# Mutational analysis of a nanobody designed against a C4-type zinc ribbon domain-containing protein

The target was a C4-type zinc ribbon domain-containing protein.

Target sequence: MDPILEILIALGDIDAMIRDAESPEYKELGLTEDEDPIEKLKKLREECASKLPPNILKRYEKLKKKYGRGIAPVVGGICTNCFIHLPTSLVTRPDKNKKLETCPNCGIYVYWTK

Starting nanobody, numbered sequentially along the chain: DVQLVESGGGLVQPGGSLRLSCAASGFISSIRSMGWFRQAPGKEREFIGAIHWSIGYAWYAYSEKGRFTISRDNSKNTLYLQMNSLRPEDTAVYYCAAAVRPHIRDGGVDYWGQGTLVTVSS

Computed backbone of the complex, before any changes:
Amino acid sequence: MDPILEILIALGDIDAMIRDAESPEYKELGLTEDEDPIEKLKKLREECASKLPPNILKRYEKLKKKYGRGIAPVVGGICTNCFIHLPTSLVTRPDKNKKLETCPNCGIYVYWTK
Amino acid sequence: DVQLVESGGGLVQPGGSLRLSCAASGFISSIRSMGWFRQAPGKEREFIGAIHWSIGYAWYAYSEKGRFTISRDNSKNTLYLQMNSLRPEDTAVYYCAAAVRPHIRDGGVDYWGQGTLVTVSS
Repeated sequence: MDPILEILIALGDIDAMIRDAESPEYKELGLTEDEDPIEKLKKLREECASKLPPNILKRYEKLKKKYGRGIAPVVGGICTNCFIHLPTSLVTRPDKNKKLETCPNCGIYVYWTK
Repeated sequence: DVQLVESGGGLVQPGGSLRLSCAASGFISSIRSMGWFRQAPGKEREFIGAIHWSIGYAWYAYSEKGRFTISRDNSKNTLYLQMNSLRPEDTAVYYCAAAVRPHIRDGGVDYWGQGTLVTVSS
């Protein structure tokens, strides 16, 4: 897997955990260990984001502001951000996850599952 | 598919300690988080805690804070639960769980292990 893609996936996961930790469900279920879990996650986010080239981080942040997330998996040939079926030429490529790719419809960063 | 196999359960005296292991195999590249649940006789399965697999950030059910520690070894694809100061009410079947998303919730577990029995009794 491309090293930059690995960092983007981790950044997306941290952002999802922050969003979940801000929800009433987490407070009600008691799923956090720390007194201030959001602050700890934000520090991890800063460390993760600092590993990205500035242009890639800037695009990620713009996408996150627009869609609520900056990266999404492709499942069954479908972009899970905009739900279009991706072209067969992309779905059948042998070099998936070996470079950064974006959805041709919504522009979000994508990674391939199975 | 992913297979999860728990080990390390058994009989332990009150006040003792036990370390559970969960070995993951199969299509483990899809796993984002792993965690532990337990089910005592006649009770509902309850969440203990979980860890994000690549980041290593752990979180716990509020009631279990302080006695249990979750860790993982990425090189062995193994999740651990260290349990200290065990009490008879900790007697339960302990389940390893894995999810393809960053957080595990009761309705969000994608893979379950078969469980390992821990009995705390004198």

All structures, and every gain, loss or lack of change reported here, were computed estimates rather than measurements.

## 1. F27E + H52T + A58Y

The predicted effect of F27E + H52T + A58Y on binding was neutral, and the starting design was retained. In the binder's CDR2, Thr52 still met target Met17 but lacked the hydrogen bond from His52 to target Asp13. Binder Ser54 gained a bond to that aspartate, possibly compensating. Glu27 only grazed target Lys114, against which Phe27 had packed, and position 58 remained peripheral.

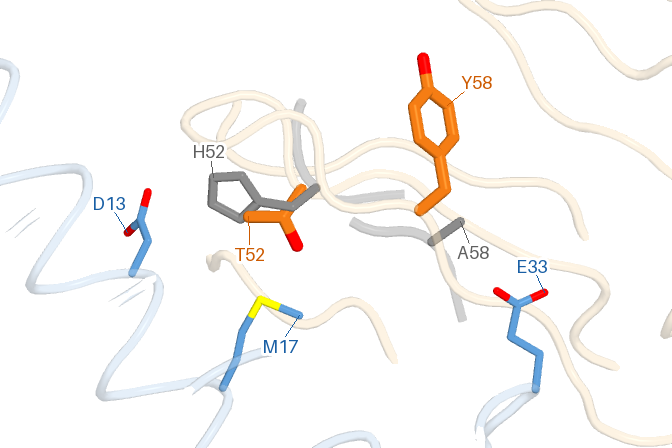
H52T + A58Y with target Asp13, Met17 and Glu33, showing old side chains in gray, new ones in orange and target residues in blue. Each close-up shows one of several predicted models, with close polar atoms joined by dashes; a bond that most other predictions lack is treated as absent in the text.

## 2. R32W

R32W was predicted to render the binder far less potent than the starting design, and was discarded. In CDR1, Arg32 had formed a salt bridge with target Asp13 and a hydrogen bond with target Tyr111. The variant could not be placed reliably on the target, probably because a bulky, neutral indole cannot reproduce the charged, branched tip of arginine.

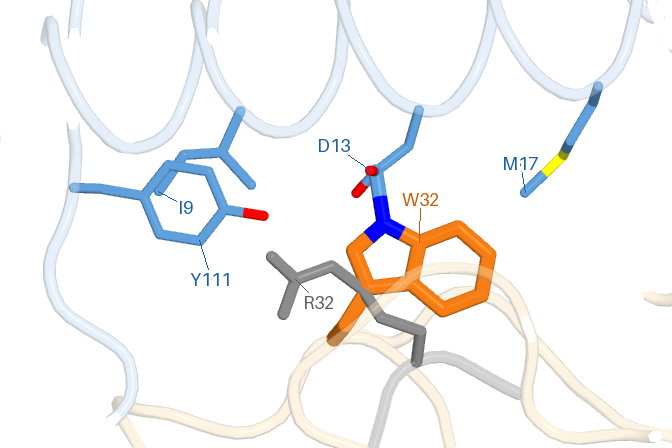
R32W with target Ile9, Asp13, Met17 and Tyr111.

## 3. F27H + I55M + Y57I + A58H

With F27H + I55M + Y57I + A58H, predicted affinity was lowered, and the set was dropped. Binder Ile55 had rested against target Ile14, and binder Tyr57 against target Lys40, Leu41 and Leu44. Disturbing this largely nonpolar patch may have been costly, but no dependable structure emerged to show which mutation mattered.

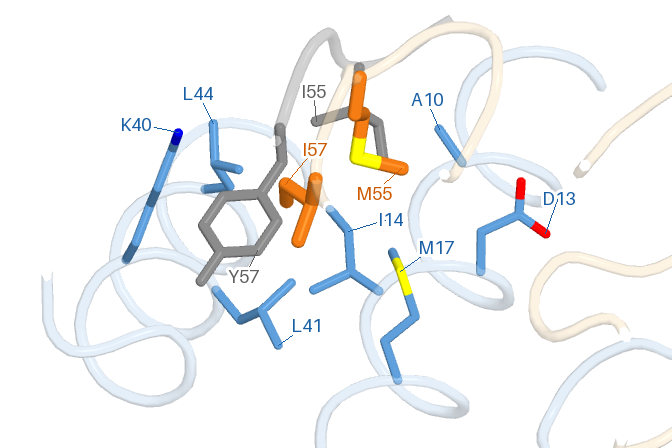
Y57I + I55M with target Ala10, Asp13, Ile14, Met17, Lys40, Leu41 and Leu44.

## 4. R32N + H52M + Y57E + W59R

Swapping in R32N + H52M + Y57E + W59R gave a much weaker predicted binder, which was not kept. The set replaced both binder partners of target Asp13 and put charges where aromatic rings had covered target Leu31, Leu41 and Leu44. Either change could have been harmful, although the variant's binding mode was uncertain.

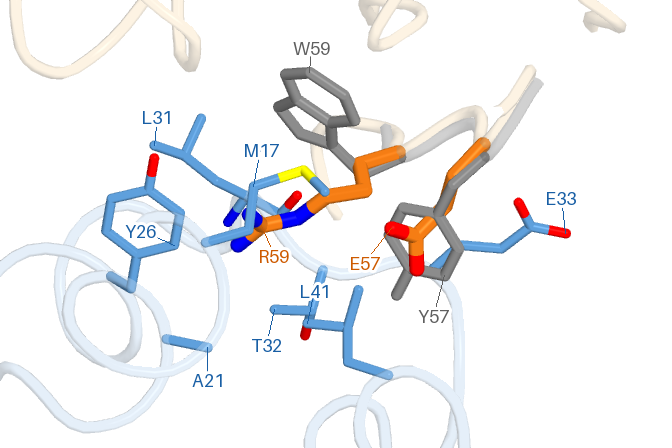
Y57E + W59R, laid onto the earlier design's pose, with target residues including Met17, Leu31 and Leu41.

## 5. Y57F

For Y57F, the direction of predicted binding was upward, and the variant became the best design so far. Binder Phe57 preserved the packing against target Lys40, Leu41 and Leu44 and also reached target Pro37. Because only a hydroxyl was removed, the site appeared to suit a plain aromatic ring, which avoids the cost of stripping water from a polar group beside leucines.

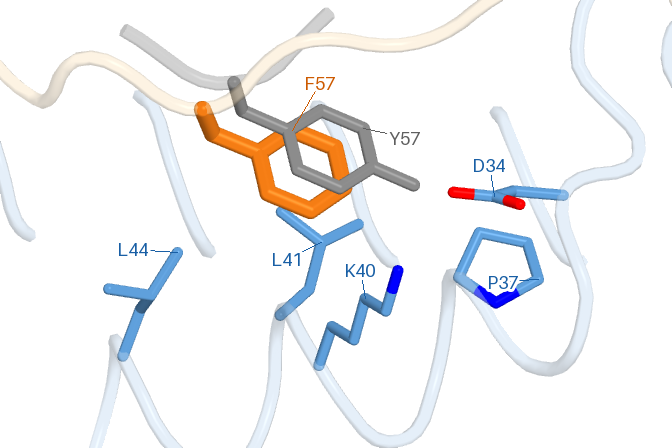
Y57F with target Asp34, Pro37, Lys40, Leu41 and Leu44.

## 6. I55V + A58T + H103W

The computed verdict on I55V + A58T + H103W was improved binding, and all three were carried forward. In CDR3, Trp103 kept the hydrogen bond that His103 had made to target Asp20 and added packing against target Met17 and Asp20. Binder Val55 touched target Ile14 and Leu44 as isoleucine had, while Thr58 brushed target Thr32. The larger ring was a plausible source of the gain, but was not tested alone.

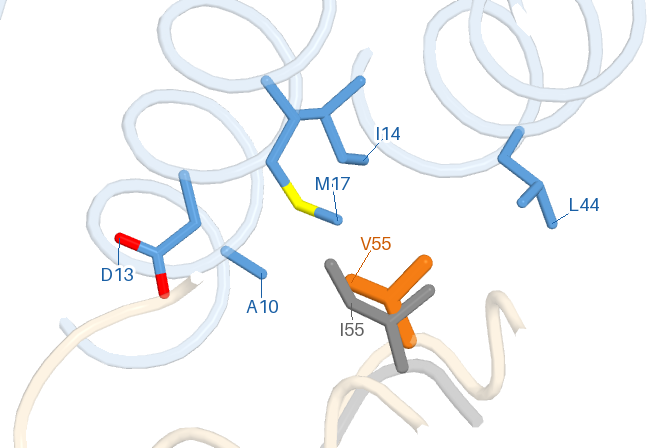
I55V with target Ala10, Asp13, Ile14, Met17 and Leu44.

## 7. V55I + A99S + W103R + I104L

The modelled effect of V55I + A99S + W103R + I104L on binding was negative, and the set was rejected. Binder Arg103 formed a salt bridge with target Asp20 and reached target Tyr26, and Ile55 added target Ala10, but binder Pro102 lost its contact with target Met17. Positions 99 and 104 made no lasting contact. The added interactions left the decline largely unexplained, though an indole may suit the methionine's surroundings better than a charge.

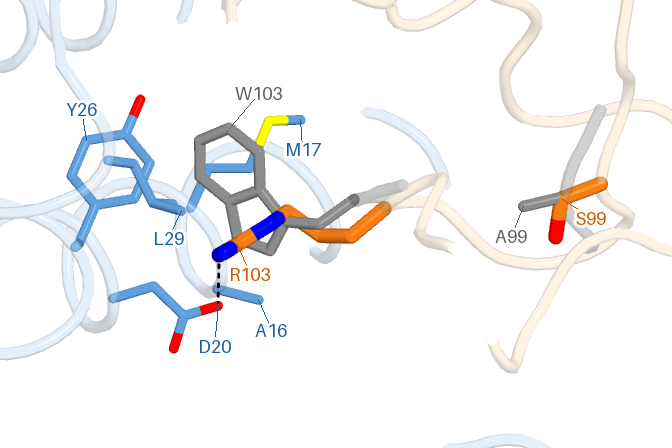
W103R + A99S with target Ala16, Met17, Asp20, Tyr26 and Leu29.

## 8. I28N + S30D + D106E + D110A

I28N + S30D + D106E + D110A was predicted to make the binder more potent than the best design so far, and was adopted. Of the new residues, only Asp30 approached the target, lightly, at Thr113 and Lys114. Elsewhere, binder Arg32 gained packing against target Asp13 and Tyr111, and binder Trp103 bonded to the backbone of target Met17. The benefit may therefore have been indirect, through loop conformation.

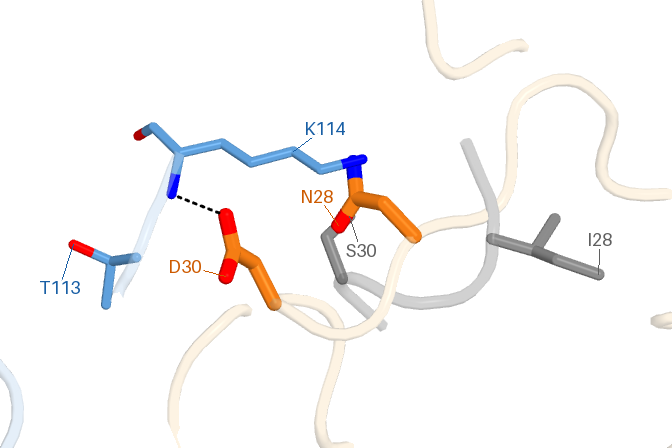
S30D + I28N with target Thr113 and Lys114.

## 9. H52I

With H52I, computed affinity fell relative to the best design so far, so histidine was retained. Binder Ile52 still lay against target Asp13 and Met17 but could not hydrogen-bond to the aspartate. Binder Arg32 also lost its packing against Asp13 and its hold on target Tyr111. New contacts with target Ala10, Trp112 and Thr113 apparently did not make up for the disrupted polar network.

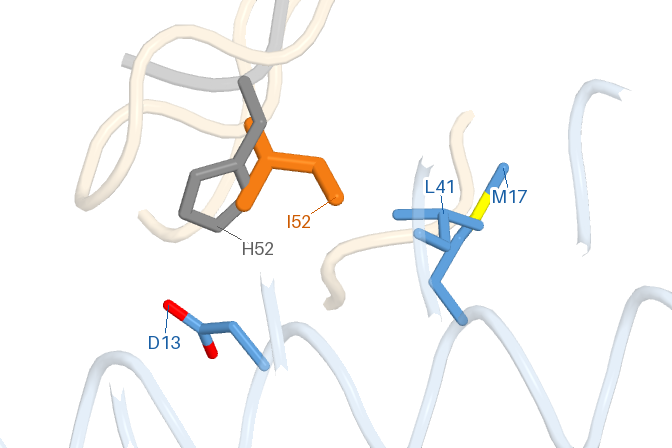
H52I with target Asp13, Met17 and Leu41.

## 10. D30E + R32T + P102Y + R105H

Introducing D30E + R32T + P102Y + R105H left a far weaker predicted binder, which was set aside. Neither Glu30 nor Thr32 engaged the target steadily, so the links from Arg32 to target Asp13 and Tyr111 disappeared. Binder Tyr102 hydrogen-bonded to Asp13 and His105 packed against target Leu29, while Phe57 lost target Met17. A neutral hydroxyl seemed an inadequate substitute for the salt bridge.

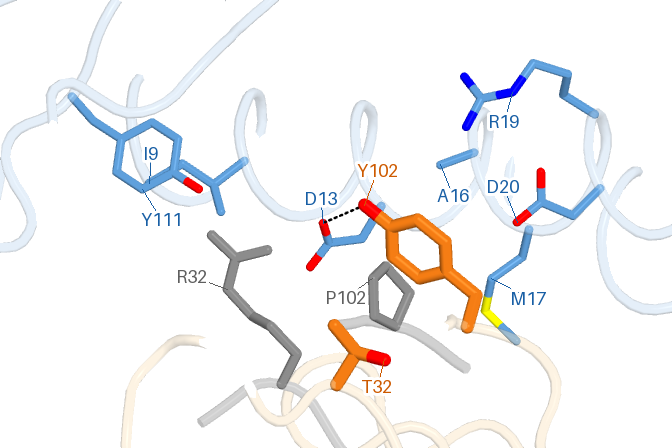
P102Y + R32T with target residues including Asp13, Ala16, Met17 and Tyr111.

## 11. S29F + D30N + V55N + R105K

For S29F + D30N + V55N + R105K, predicted binding moved sharply downward, and none was kept. No trustworthy complex was obtained. Binder positions 29, 30 and 105 had made only glancing contacts, whereas Val55 had packed against target Ile14 and Leu44. A polar amide at that nonpolar site was thus a likely, but unproven, contributor.

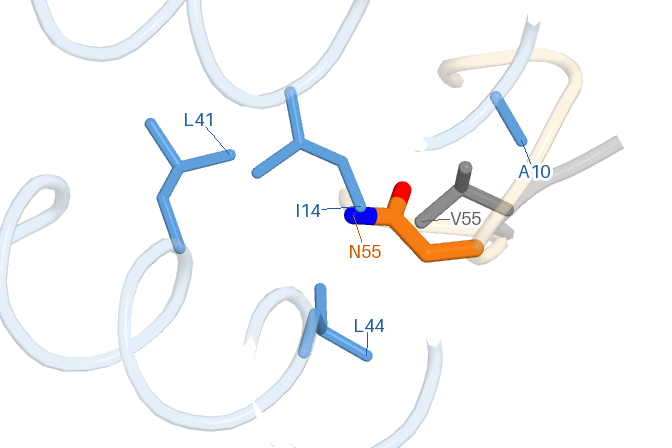
V55N, laid onto the earlier design's pose, with target Ala10, Ile14, Leu41 and Leu44.

## 12. R32W + V55Y + W103M

The computed verdict on R32W + V55Y + W103M was greatly worsened binding, and the variant, whose placement was unresolved, was discarded. R32W had been damaging alone in step 2 and may have sufficed here. The set also enlarged binder residue 55 and removed the indole that had spanned target Met17, Asp20, Tyr26 and Leu41.

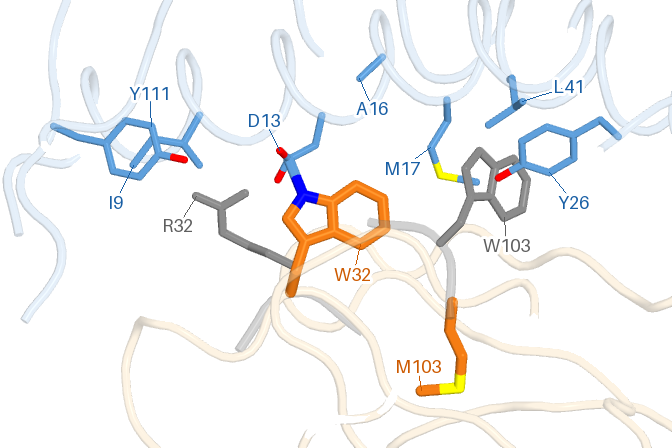
W103M + R32W with target residues including Asp13, Met17, Tyr26, Leu41 and Tyr111.

## 13. S54F + V55W + W59A

The predicted effect of S54F + V55W + W59A on binding was strongly negative, and the best design so far stood. Two small CDR2 residues facing target Ala10, Ile14 and Leu44 became large aromatics, while binder position 59 lost the ring that had met target Met17. Crowding and lost packing were both plausible, but the model was too uncertain to distinguish them.

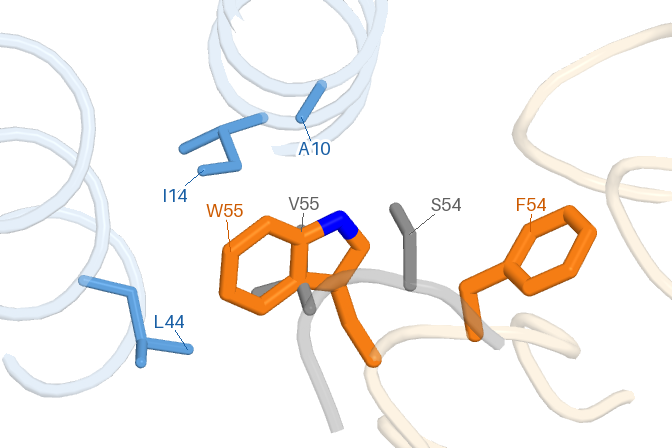
V55W + S54F with target Ala10, Ile14 and Leu44.

## 14. S54A + A99S + G107D

S54A + A99S + G107D rendered the binder more potent in the predictions, and the set was carried forward. Binder Ala54 skimmed target Ala10 as serine had, and Ser99 and Asp107 had no consistent target partner. The gain in contact came elsewhere, between binder Trp103 and target Leu31. A subtle rearrangement of CDR3 was possible, but the contacts did not identify the responsible mutation.

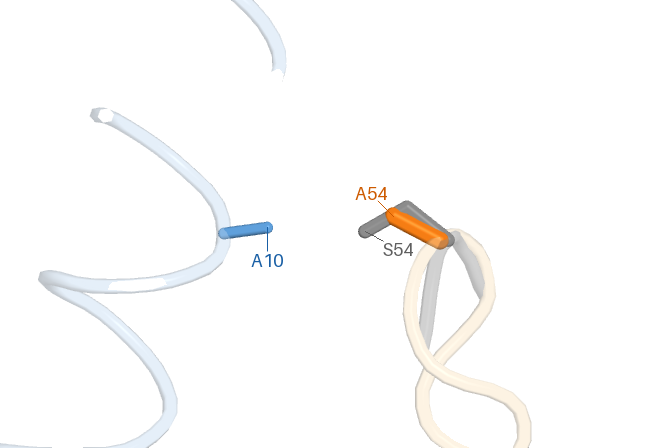
S54A with target Ala10.

## 15. V55A + F57Y + I104M

With V55A + F57Y + I104M, expected affinity was lowered, and the set was dropped. Binder Ala55 still touched target Ile14 but no longer reached Leu44, and binder Trp59 lost target Leu31. Tyr57 kept the partners of phenylalanine, while Met104 gave up a faint contact with target Leu29. Thinner packing and the return of the hydroxyl removed in step 5 may both have contributed.

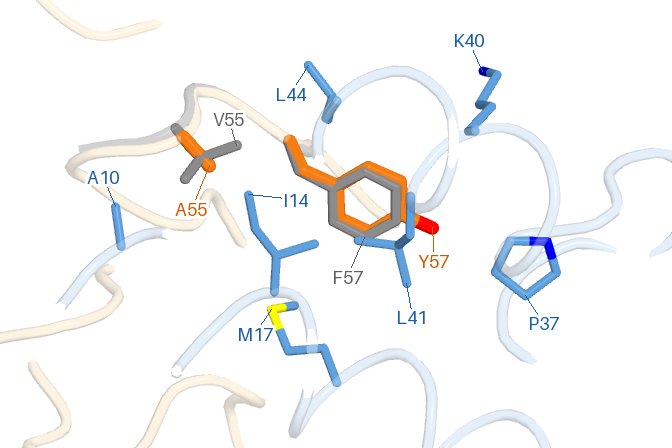
F57Y + V55A with target residues including Ile14, Met17, Lys40, Leu41 and Leu44.

## 16. S29M + R32I + F57Y

Swapping in S29M + R32I + F57Y produced a much weaker modelled binder, which was rejected. Binder Ile32 scarcely reached target Asp13, and both the salt bridge and the bond to target Tyr111 were gone. Binder Tyr57 bonded to the backbone of target Pro37 but lost target Leu44, and position 29 stayed marginal. Loss of the arginine was the likeliest main cause, consistent with its earlier replacements.

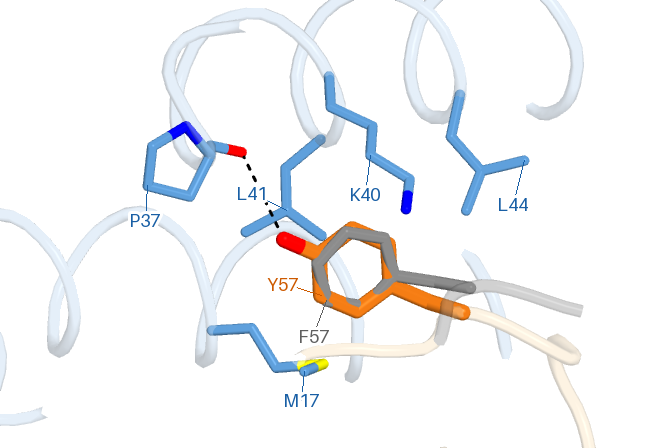
F57Y with target Met17, Pro37, Lys40, Leu41 and Leu44.

## 17. N28H + I104L + D107S

For N28H + I104L + D107S, predicted binding moved in neither direction, and the best design so far was retained. Binder Leu104 grazed target Leu29 as isoleucine had, His28 lost a slight contact with target Lys114, and position 107 remained unengaged. These residues probably lay too far toward the edge of the interface for such changes to matter.

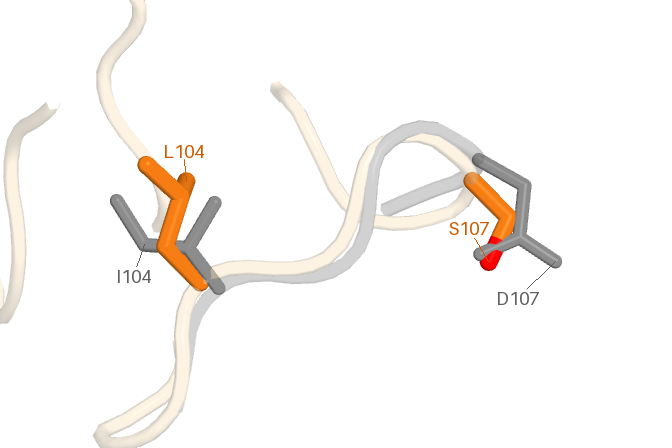
I104L + D107S, with no target residue close enough to be drawn.

## Final design and target preferences

The overall best design came from step 14 and combined the mutations of steps 5, 6, 8 and 14. It was predicted to bind far better than the starting nanobody, and its interface was modelled with confidence.

Final sequence: DVQLVESGGGLVQPGGSLRLSCAASGFNSDIRSMGWFRQAPGKEREFIGAIHWAVGFTWYAYSEKGRFTISRDNSKNTLYLQMNSLRPEDTAVYYCAASVRPWIREDGVAYWGQGTLVTVSS

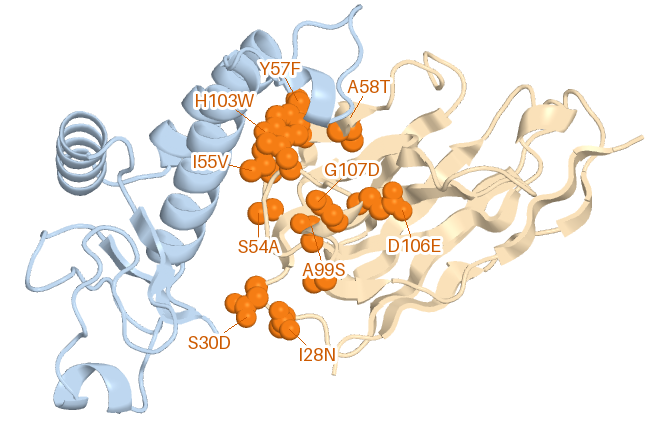
The whole final complex, with the target in pale blue, the binder in pale orange and side chains that differ from the start as orange spheres.

The predictions favored a polar anchor on target Asp13, with binder Arg32 supplying a salt bridge and His52 a hydrogen bond. Arg32 also held target Tyr111, and every variant lacking it fared far worse.

Beside this anchor, they favored nonpolar coverage of the target's helices, with binder Phe57 rather than tyrosine against target Met17, Lys40, Leu41 and Leu44. They also favored a compact Val55 against target Ile14 and Leu44, and broad Trp59 and Trp103 rings over target Met17 and Leu31, although this evidence came only from combined mutations. Binder Pro102 covered target Asp13 and Met17. At the rim, binder Lys65 and Arg105 paired with target Asp34 and Glu28, respectively, but neither was tested alone.

The predictions argued against removing Arg32 or leaving the hydrogen bond of His52 unreplaced and, less directly, against polar, bulky or very small residues at binder position 55 and charges in place of the interface aromatics.